Side-chain edits in a minibinder against a Roseobacter DUF2218 protein

The target was a DUF2218 domain-containing protein from Roseobacter, or possibly one domain of it: MDMSKLTGTFATPFAAKYMTQLCKHWAHKGAAEWTDTAGSVTLPFGHLSFQATEDRLMATVTLAEGSDATTAKEVMDSHLQRFAFREGFEQMQWADTG

The starting minibinder had 89 residues: MSPREALEREDRYVRRRVDDVDREIKRRPGASPKEVVEIARRKFEEYKKIKPLRYHAEEIEDRLEDFEEAGSFEPEQMIRFLRGITSPY

Here is the predicted structure of the unmutated complex.
């Protein structure tokens, strides 16, 4: 079984705020843990790992078997479009490794 | 009732309440961002008196505070934000 990984980045001074909002939102829907600078969420389509710095949010998605990258990117981007409404966010800068 | 079933019932309830908020805001074209937040806050305060929320109360409050602090937004952004609380992911 191959585990595909995707990495998305979003340059923003509010990275930790958005990470916390994402983790809190998903805590009712799956396993979620976070600190001031890092977060981890398990969802049916895969595992999400977050890193937040003063100027960047990085998300690493490890896809579950049978899940596709397009769906995972759309979920991440649509959530950030909502939380980052102040910035007119449309999509992360995605990089695939497969 | 299982926790998953209880969450799904609350999801449906909240979705309908957000639709109610959306309809009231649409009856007031030109409402300011402050007025839009006040409409939503007032309606959710009324709903909590009728049926307290088990899962989503904190997130709804936090999101309304976000829009209140922003002070500038399109009403559709707030409604989409509130609807997103009950998405399957």
């Amino acid at each position: 079984m191959d585990m595909s990984k995707l990495t998305g980045t979003f340059a923003t001074p509010f990275a930790a705020k958005y990470m916390t909002q994402l983790c809190k939102h998903w805590a009712h829907k799956g396993a979620a843990e976070w600190t001031d600078t890092a977060g981890s969420v398990t969802l049916p389509f895969g595992h999400l790992s977050f890193q937040a710095t003063e100027d960047r949010l990085m998300a690493t998605v490890t896809l579950a078997e049978g899940s596709d990258a397009t769906t995972a990117k759309e979920v991440m981007d649509s959530h950030l479009q909502r939380f980052a409404f102040r910035e007119g966010f449309e999509q992360m800068q995605w990089a695939d490794t497969g | 009732m299982s926790p998953r079933e209880a969450l799904e019932r609350e999801d449906r309830y909240v979705r309908r309440r957000v639709d109610d908020v959306d309809r009231e805001i649409k009856r007031r074209p030109g409402a300011s961002p402050k007025e839009v937040v006040e409409i939503a806050r007032r309606k959710f305060e009324e709903y909590k008196k009728i049926k307290p929320l088990r899962y989503h109360a904190e997130e709804i409050e936090d999101r309304l505070e976000d829009f209140e602090e922003a002070g500038s937004f399109e009403p559709e952004q707030m409604i989409r934000f509130l609807r997103g609380i009950t998405s399957p992911y």

The site was mostly helical. The target offered a basic and polar stretch (K17, Q21, K24, H25, H28, K29), a hydrophobic patch around P44, F45 and V75, and two phenylalanines, F83 and F85, flanked by R82 and R86. The binder met these mainly with helices 3 and 4 and its C-terminal tail. All structures and binding outcomes here were predicted by computation, and none came from an assay. Each design was made from the best one so far, the baseline, and compared with it. Residues below belong to the binder unless marked as the target's.

Design 1 combined Y55L and I85Q and was predicted to be very harmful. Y55, in the loop before helix 3, had made a backbone hydrogen bond to target H28, and I85 in helix 4 had made one to target K29. The variant could not be placed reliably on the target. Backbone bonds need no particular side chain, so these contacts did not explain the loss.

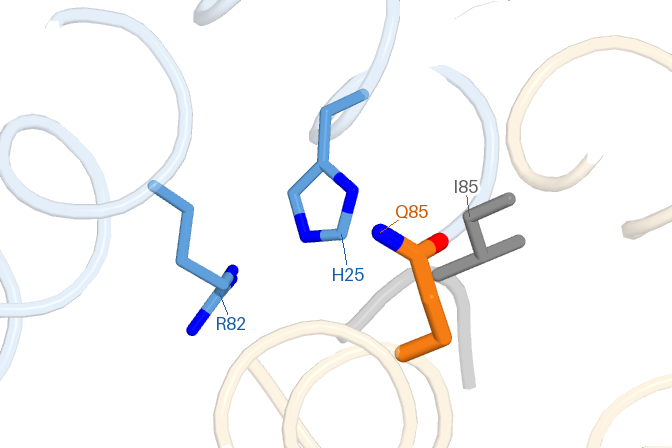
Binder edit I85Q is shown with target H25 and R82, with the old side chain gray, the new one orange and the target's residues blue. Each close-up shows one of several predicted models, with close polar atoms joined by dashes; some don't hold up in repeat predictions, and the text doesn't count them.

Design 2, D66A with G84Y, underperformed in silico. From helix 3, D66 had formed salt bridges with target K17 and R86 and a hydrogen bond with target Q21, whereas alanine only grazed target F85 and R86. The new tyrosine in helix 4 lay against target R82, but F81 lost its contact with target F83. Either edit could have been responsible.

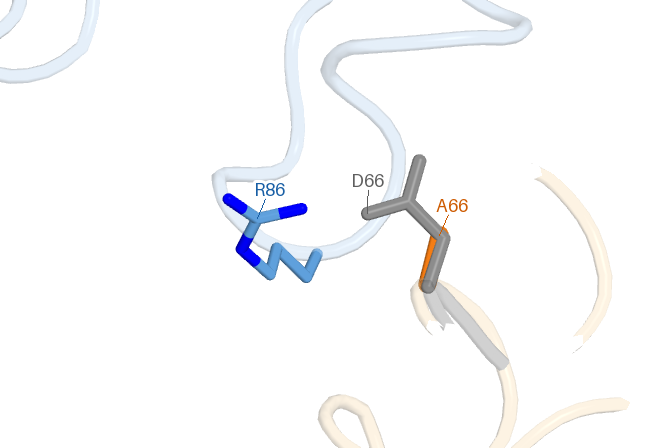
Binder edit D66A is shown with target R86, the old binder laid onto the new pose.

Design 3 made F67L and A70K in helix 3 and was predicted to be harmful. Both positions still touched target F85, but position 70 no longer reached target R86, and D66 lost its bonds to target K17 and Q21. A long, positive lysine may have been a poor neighbor for the target's arginine, though the smaller leucine could also have contributed.

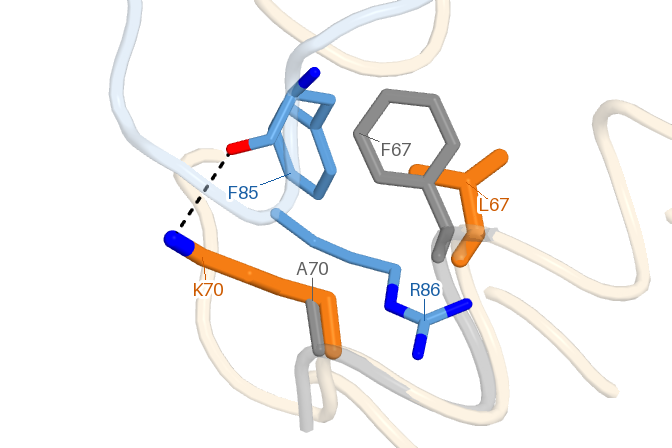
Binder edits A70K and F67L are shown with target F85 and R86, the old binder laid onto the new pose.

Design 4, F73W with Y89D, underperformed badly in silico. The loop residue F73 had only brushed target F85. Y89, at the tip of the tail, had rested on target P44, F45 and V75 and made backbone hydrogen bonds to target H25, W26 and H79. No dependable binding mode emerged. A carboxylate is costly to bury against nonpolar groups, which made Y89D the likelier cause.

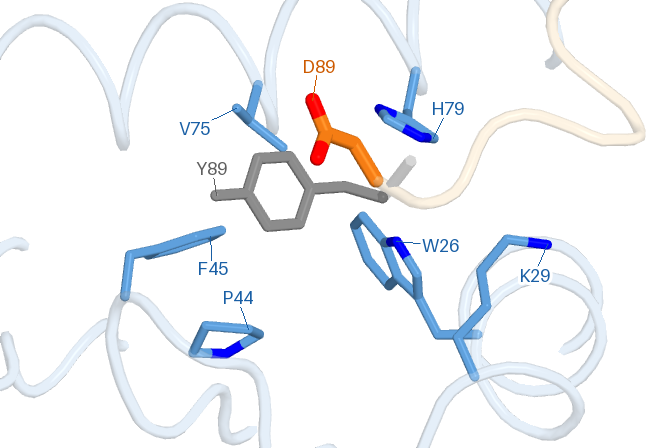
Binder edit Y89D is shown with target W26, P44, F45, V75 and H79.

In design 5, D66G and F67Q were predicted to be strongly harmful. The edits removed both the carboxylate that paired with target K17 and R86 and the ring that lay on target F85, and the binder's position became uncertain. Glycine might also have loosened helix 3.

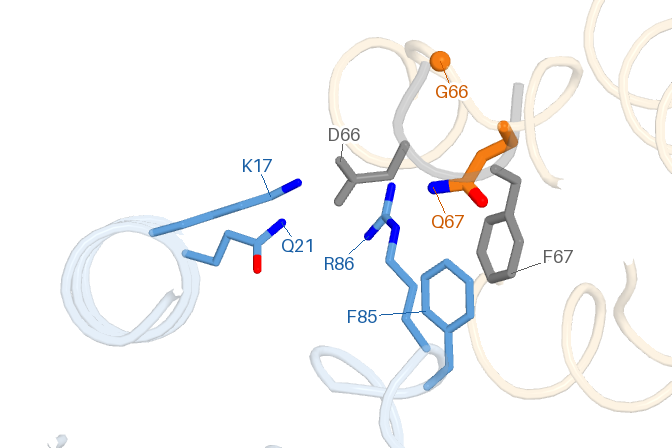
Binder edits D66G and F67Q are shown with target K17, Q21, F85 and R86, the variant laid onto the earlier pose.

Design 6 paired R54K with Y55F and outperformed the baseline in silico. Neither arginine nor lysine at loop position 54 kept a steady contact with the target. F55 retained the ring without its hydroxyl and only lightly touched target H28, where tyrosine had made a backbone hydrogen bond. The contacts offered no clear reason for the gain. Both edits were carried forward.

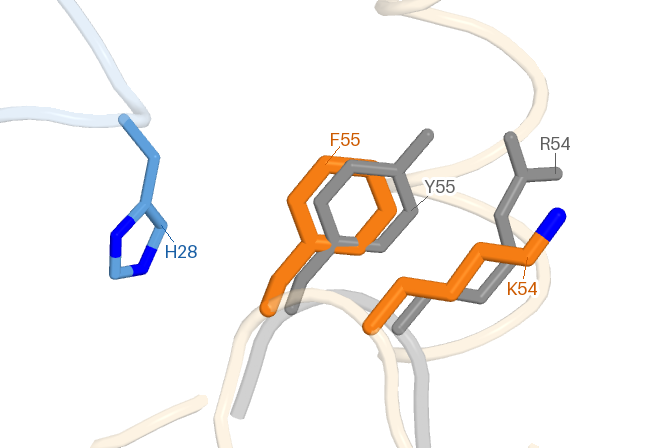
Binder edits Y55F and R54K are shown with target H28.

Design 7, I85M with Y89S, was predicted to be very harmful. I85 had been backbone-bonded to target K29 and Y89 had covered the hydrophobic patch, but the variant gave no trustworthy complex. Methionine is still nonpolar, while serine is far too small to replace a ring across target P44, F45 and V75, so suspicion fell mainly on Y89S.

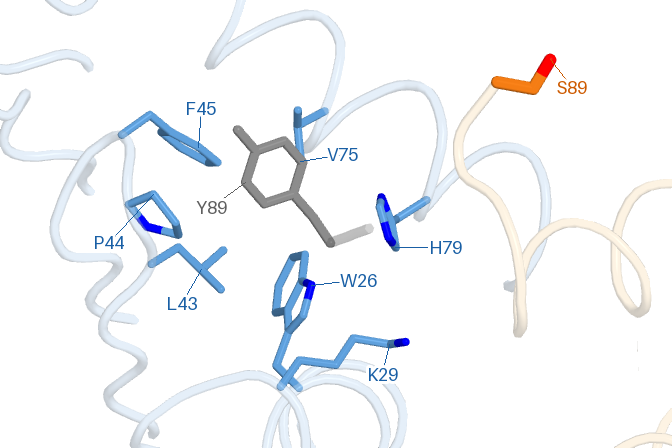
Binder edit Y89S is shown with target W26, P44, F45, V75 and H79, the variant laid onto the earlier pose.

With D66W and I85N, design 8 greatly underperformed in silico. A bulky indole replaced the small acid that had engaged target K17, Q21 and R86, and a polar residue with weak helix preference replaced the isoleucine by target K29. Crowding or a disturbed helix 4 were both plausible, but the modelled arrangement was too uncertain to tell.

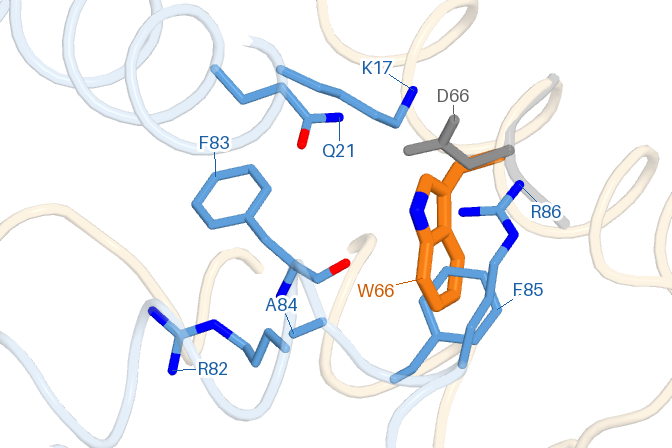
Binder edit D66W is shown with target K17, Q21, F85 and R86, the variant laid onto the earlier pose.

Design 9 introduced L7R and R80K and was predicted to be harmful. In helix 1, R7 lay against target H28 and hydrogen-bonded to its backbone, where leucine had hardly reached. In helix 4, however, K80 gave up the arginine's hydrogen bond to target Q81 and its packing with target R82, and D66 lost its salt bridge to target R86. Those losses may have outweighed the new contact.

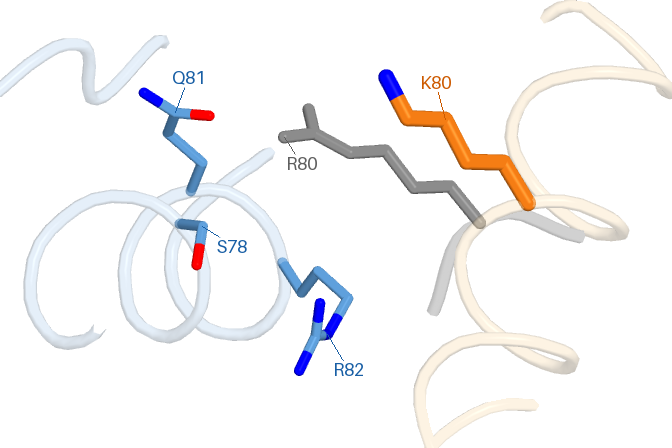
Binder edit R80K is shown with target S78, Q81 and R82.

Design 10, E58D with Y89P, underperformed by a wide margin in silico. E58 in helix 3 had formed a salt bridge with target K24, which a shorter acid might struggle to reach. Proline removed both the ring and the backbone NH at position 89, probably unsettling the tail. The variant had no reliable placement in which to check either idea.

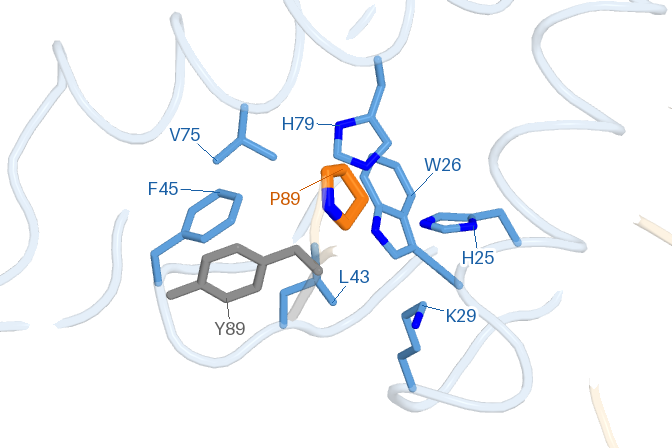
Binder edit Y89P is shown with target H25, W26, F45, V75 and H79, the variant laid onto the earlier pose.

In design 11, D66N and Y89F were predicted to be harmless but brought no gain, and the baseline stayed. F89 still covered target P44, F45 and V75, suggesting that the ring mattered more than the hydroxyl. N66 leaned on target R86 without the aspartate's salt bridges or hydrogen bonds, while packing shifted elsewhere. The charge at 66 therefore seemed dispensable, at least in this pairing.

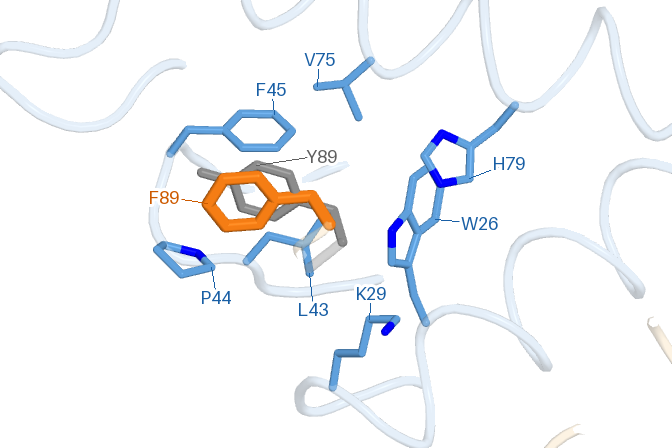
Binder edit Y89F is shown with target W26, P44, F45, V75 and H79.

Design 12 made A57G and F81N and was predicted to be helpful. Position 57 in helix 3 had no stable target contact before or after. In helix 4, F81 had packed against target R82, F83 and F85, whereas asparagine kept only target R82 and added a hydrogen bond to its backbone. Q77 now touched target F85 and bonded to its backbone, although E58 lost its salt bridge and R80 its packing. Well-placed amides may have suited this spot better than a large ring. Both edits entered the baseline.

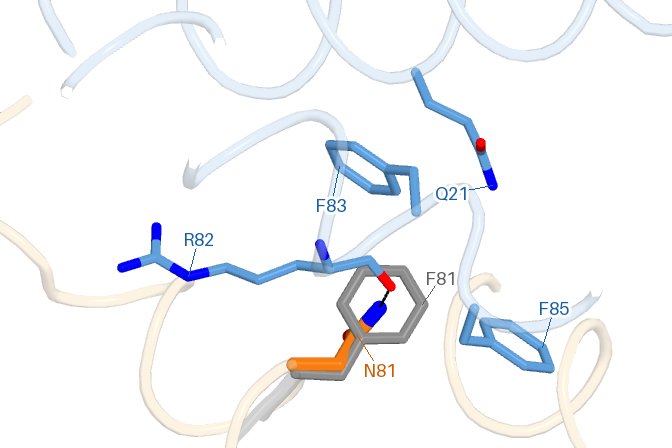
Binder edit F81N is shown with target Q21, R82, F83 and F85.

Design 13, R63H with S87D, outperformed that baseline in silico. H63 in helix 3 stayed against target F83 but dropped the arginine's hydrogen bond to target H25. In the tail, D87 kept the backbone bond to target K29 and added a salt bridge to target R82. Salt bridges also formed from E58 to target K24 and from E69 to target R86, while a few contacts went, including the Q77 backbone bond. A more negative binder plausibly suited this basic surface, and both edits were kept.

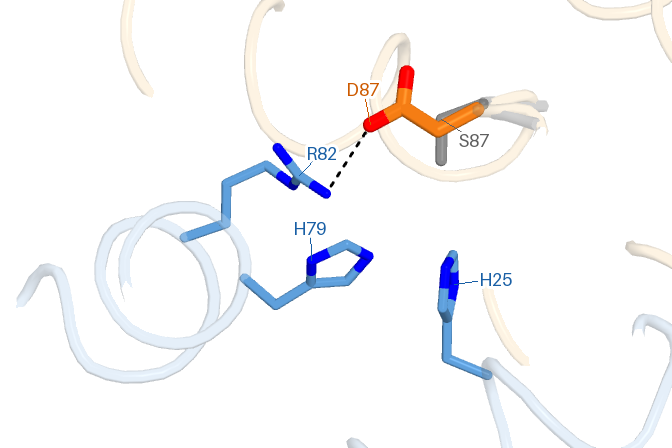
Binder edit S87D is shown with target H25, H79 and R82.

Design 14 combined E8R and Y89F and ran about level in silico, so neither was adopted. Position 8 in helix 1 made no lasting target contact with either charge. F89 reproduced the tyrosine's packing against target F45 and V75 and its backbone bond to target H79, again suggesting that the hydroxyl added little.

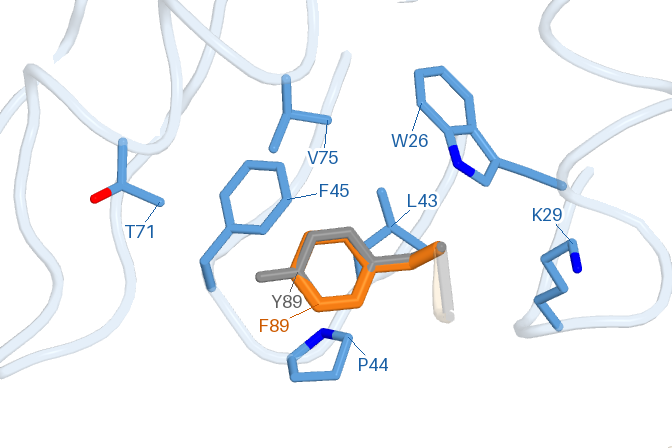
Binder edit Y89F is shown with target W26, P44, F45, T71 and V75.

In design 15, H56N and A70E, both in helix 3, were predicted to be harmful. Position 56 lost only a glancing contact with target K29. A70 had sat against target F85 and R86, while glutamate left both and merely skimmed target K24. Taken with A70K, this hinted that small size mattered more than charge there, though neither edit was tested alone.

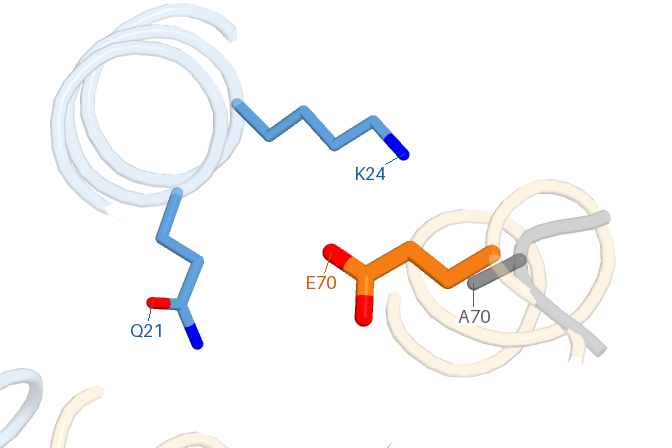
Binder edit A70E is shown with target Q21 and K24, the old binder laid onto the new pose.

Design 16, F55T with T86E, underperformed severely in silico. T55 still lay against target H28 but lacked the backbone hydrogen bond that F55 made in this baseline. Position 86 in helix 4 scarcely touched target K29 before or after. Such modest changes did not account for so large a drop, although a branched threonine might have altered the loop.

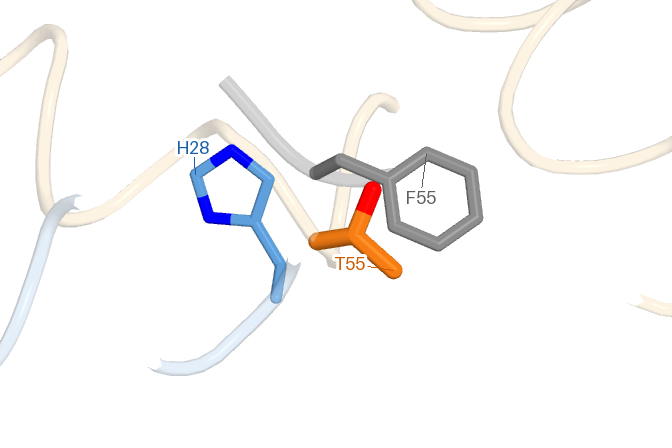
Binder edit F55T is shown with target H28.

The best overall was design 13, which carried R54K, Y55F, A57G, R63H, F81N and S87D. It far outperformed the start in silico, and its interface was predicted with confidence.

Its sequence was: MSPREALEREDRYVRRRVDDVDREIKRRPGASPKEVVEIARRKFEEYKKIKPLKFHGEEIEDHLEDFEEAGSFEPEQMIRNLRGITDPY

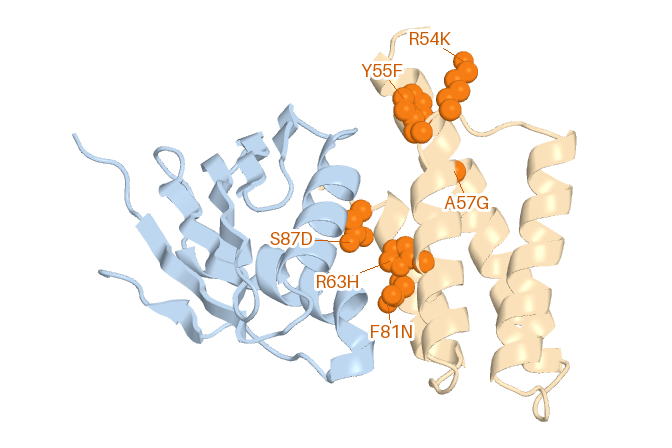
The whole final complex is shown with the target pale blue, the binder pale orange and the side chains that differ from the start as orange spheres.

Since every edit came in a pair, preferences at single positions remained inferences. The predictions favored an aromatic ring, tyrosine or phenylalanine, at binder position 89 against target F45 and V75, and phenylalanine at 55 beside target H28. Around target F85 they favored F67 and a small A70, with H63 on target F83 and an amide at 81 reaching the backbone of target R82. Acids at 58, 66, 69 and 87 complemented target K24, K17, R86 and R82, although asparagine was tolerated at 66. The predictions also favored keeping R80 and I85. They went against designs that removed the ring at 55, 67 or 89, put a long charged side chain at 70, or placed glycine, alanine or tryptophan at 66.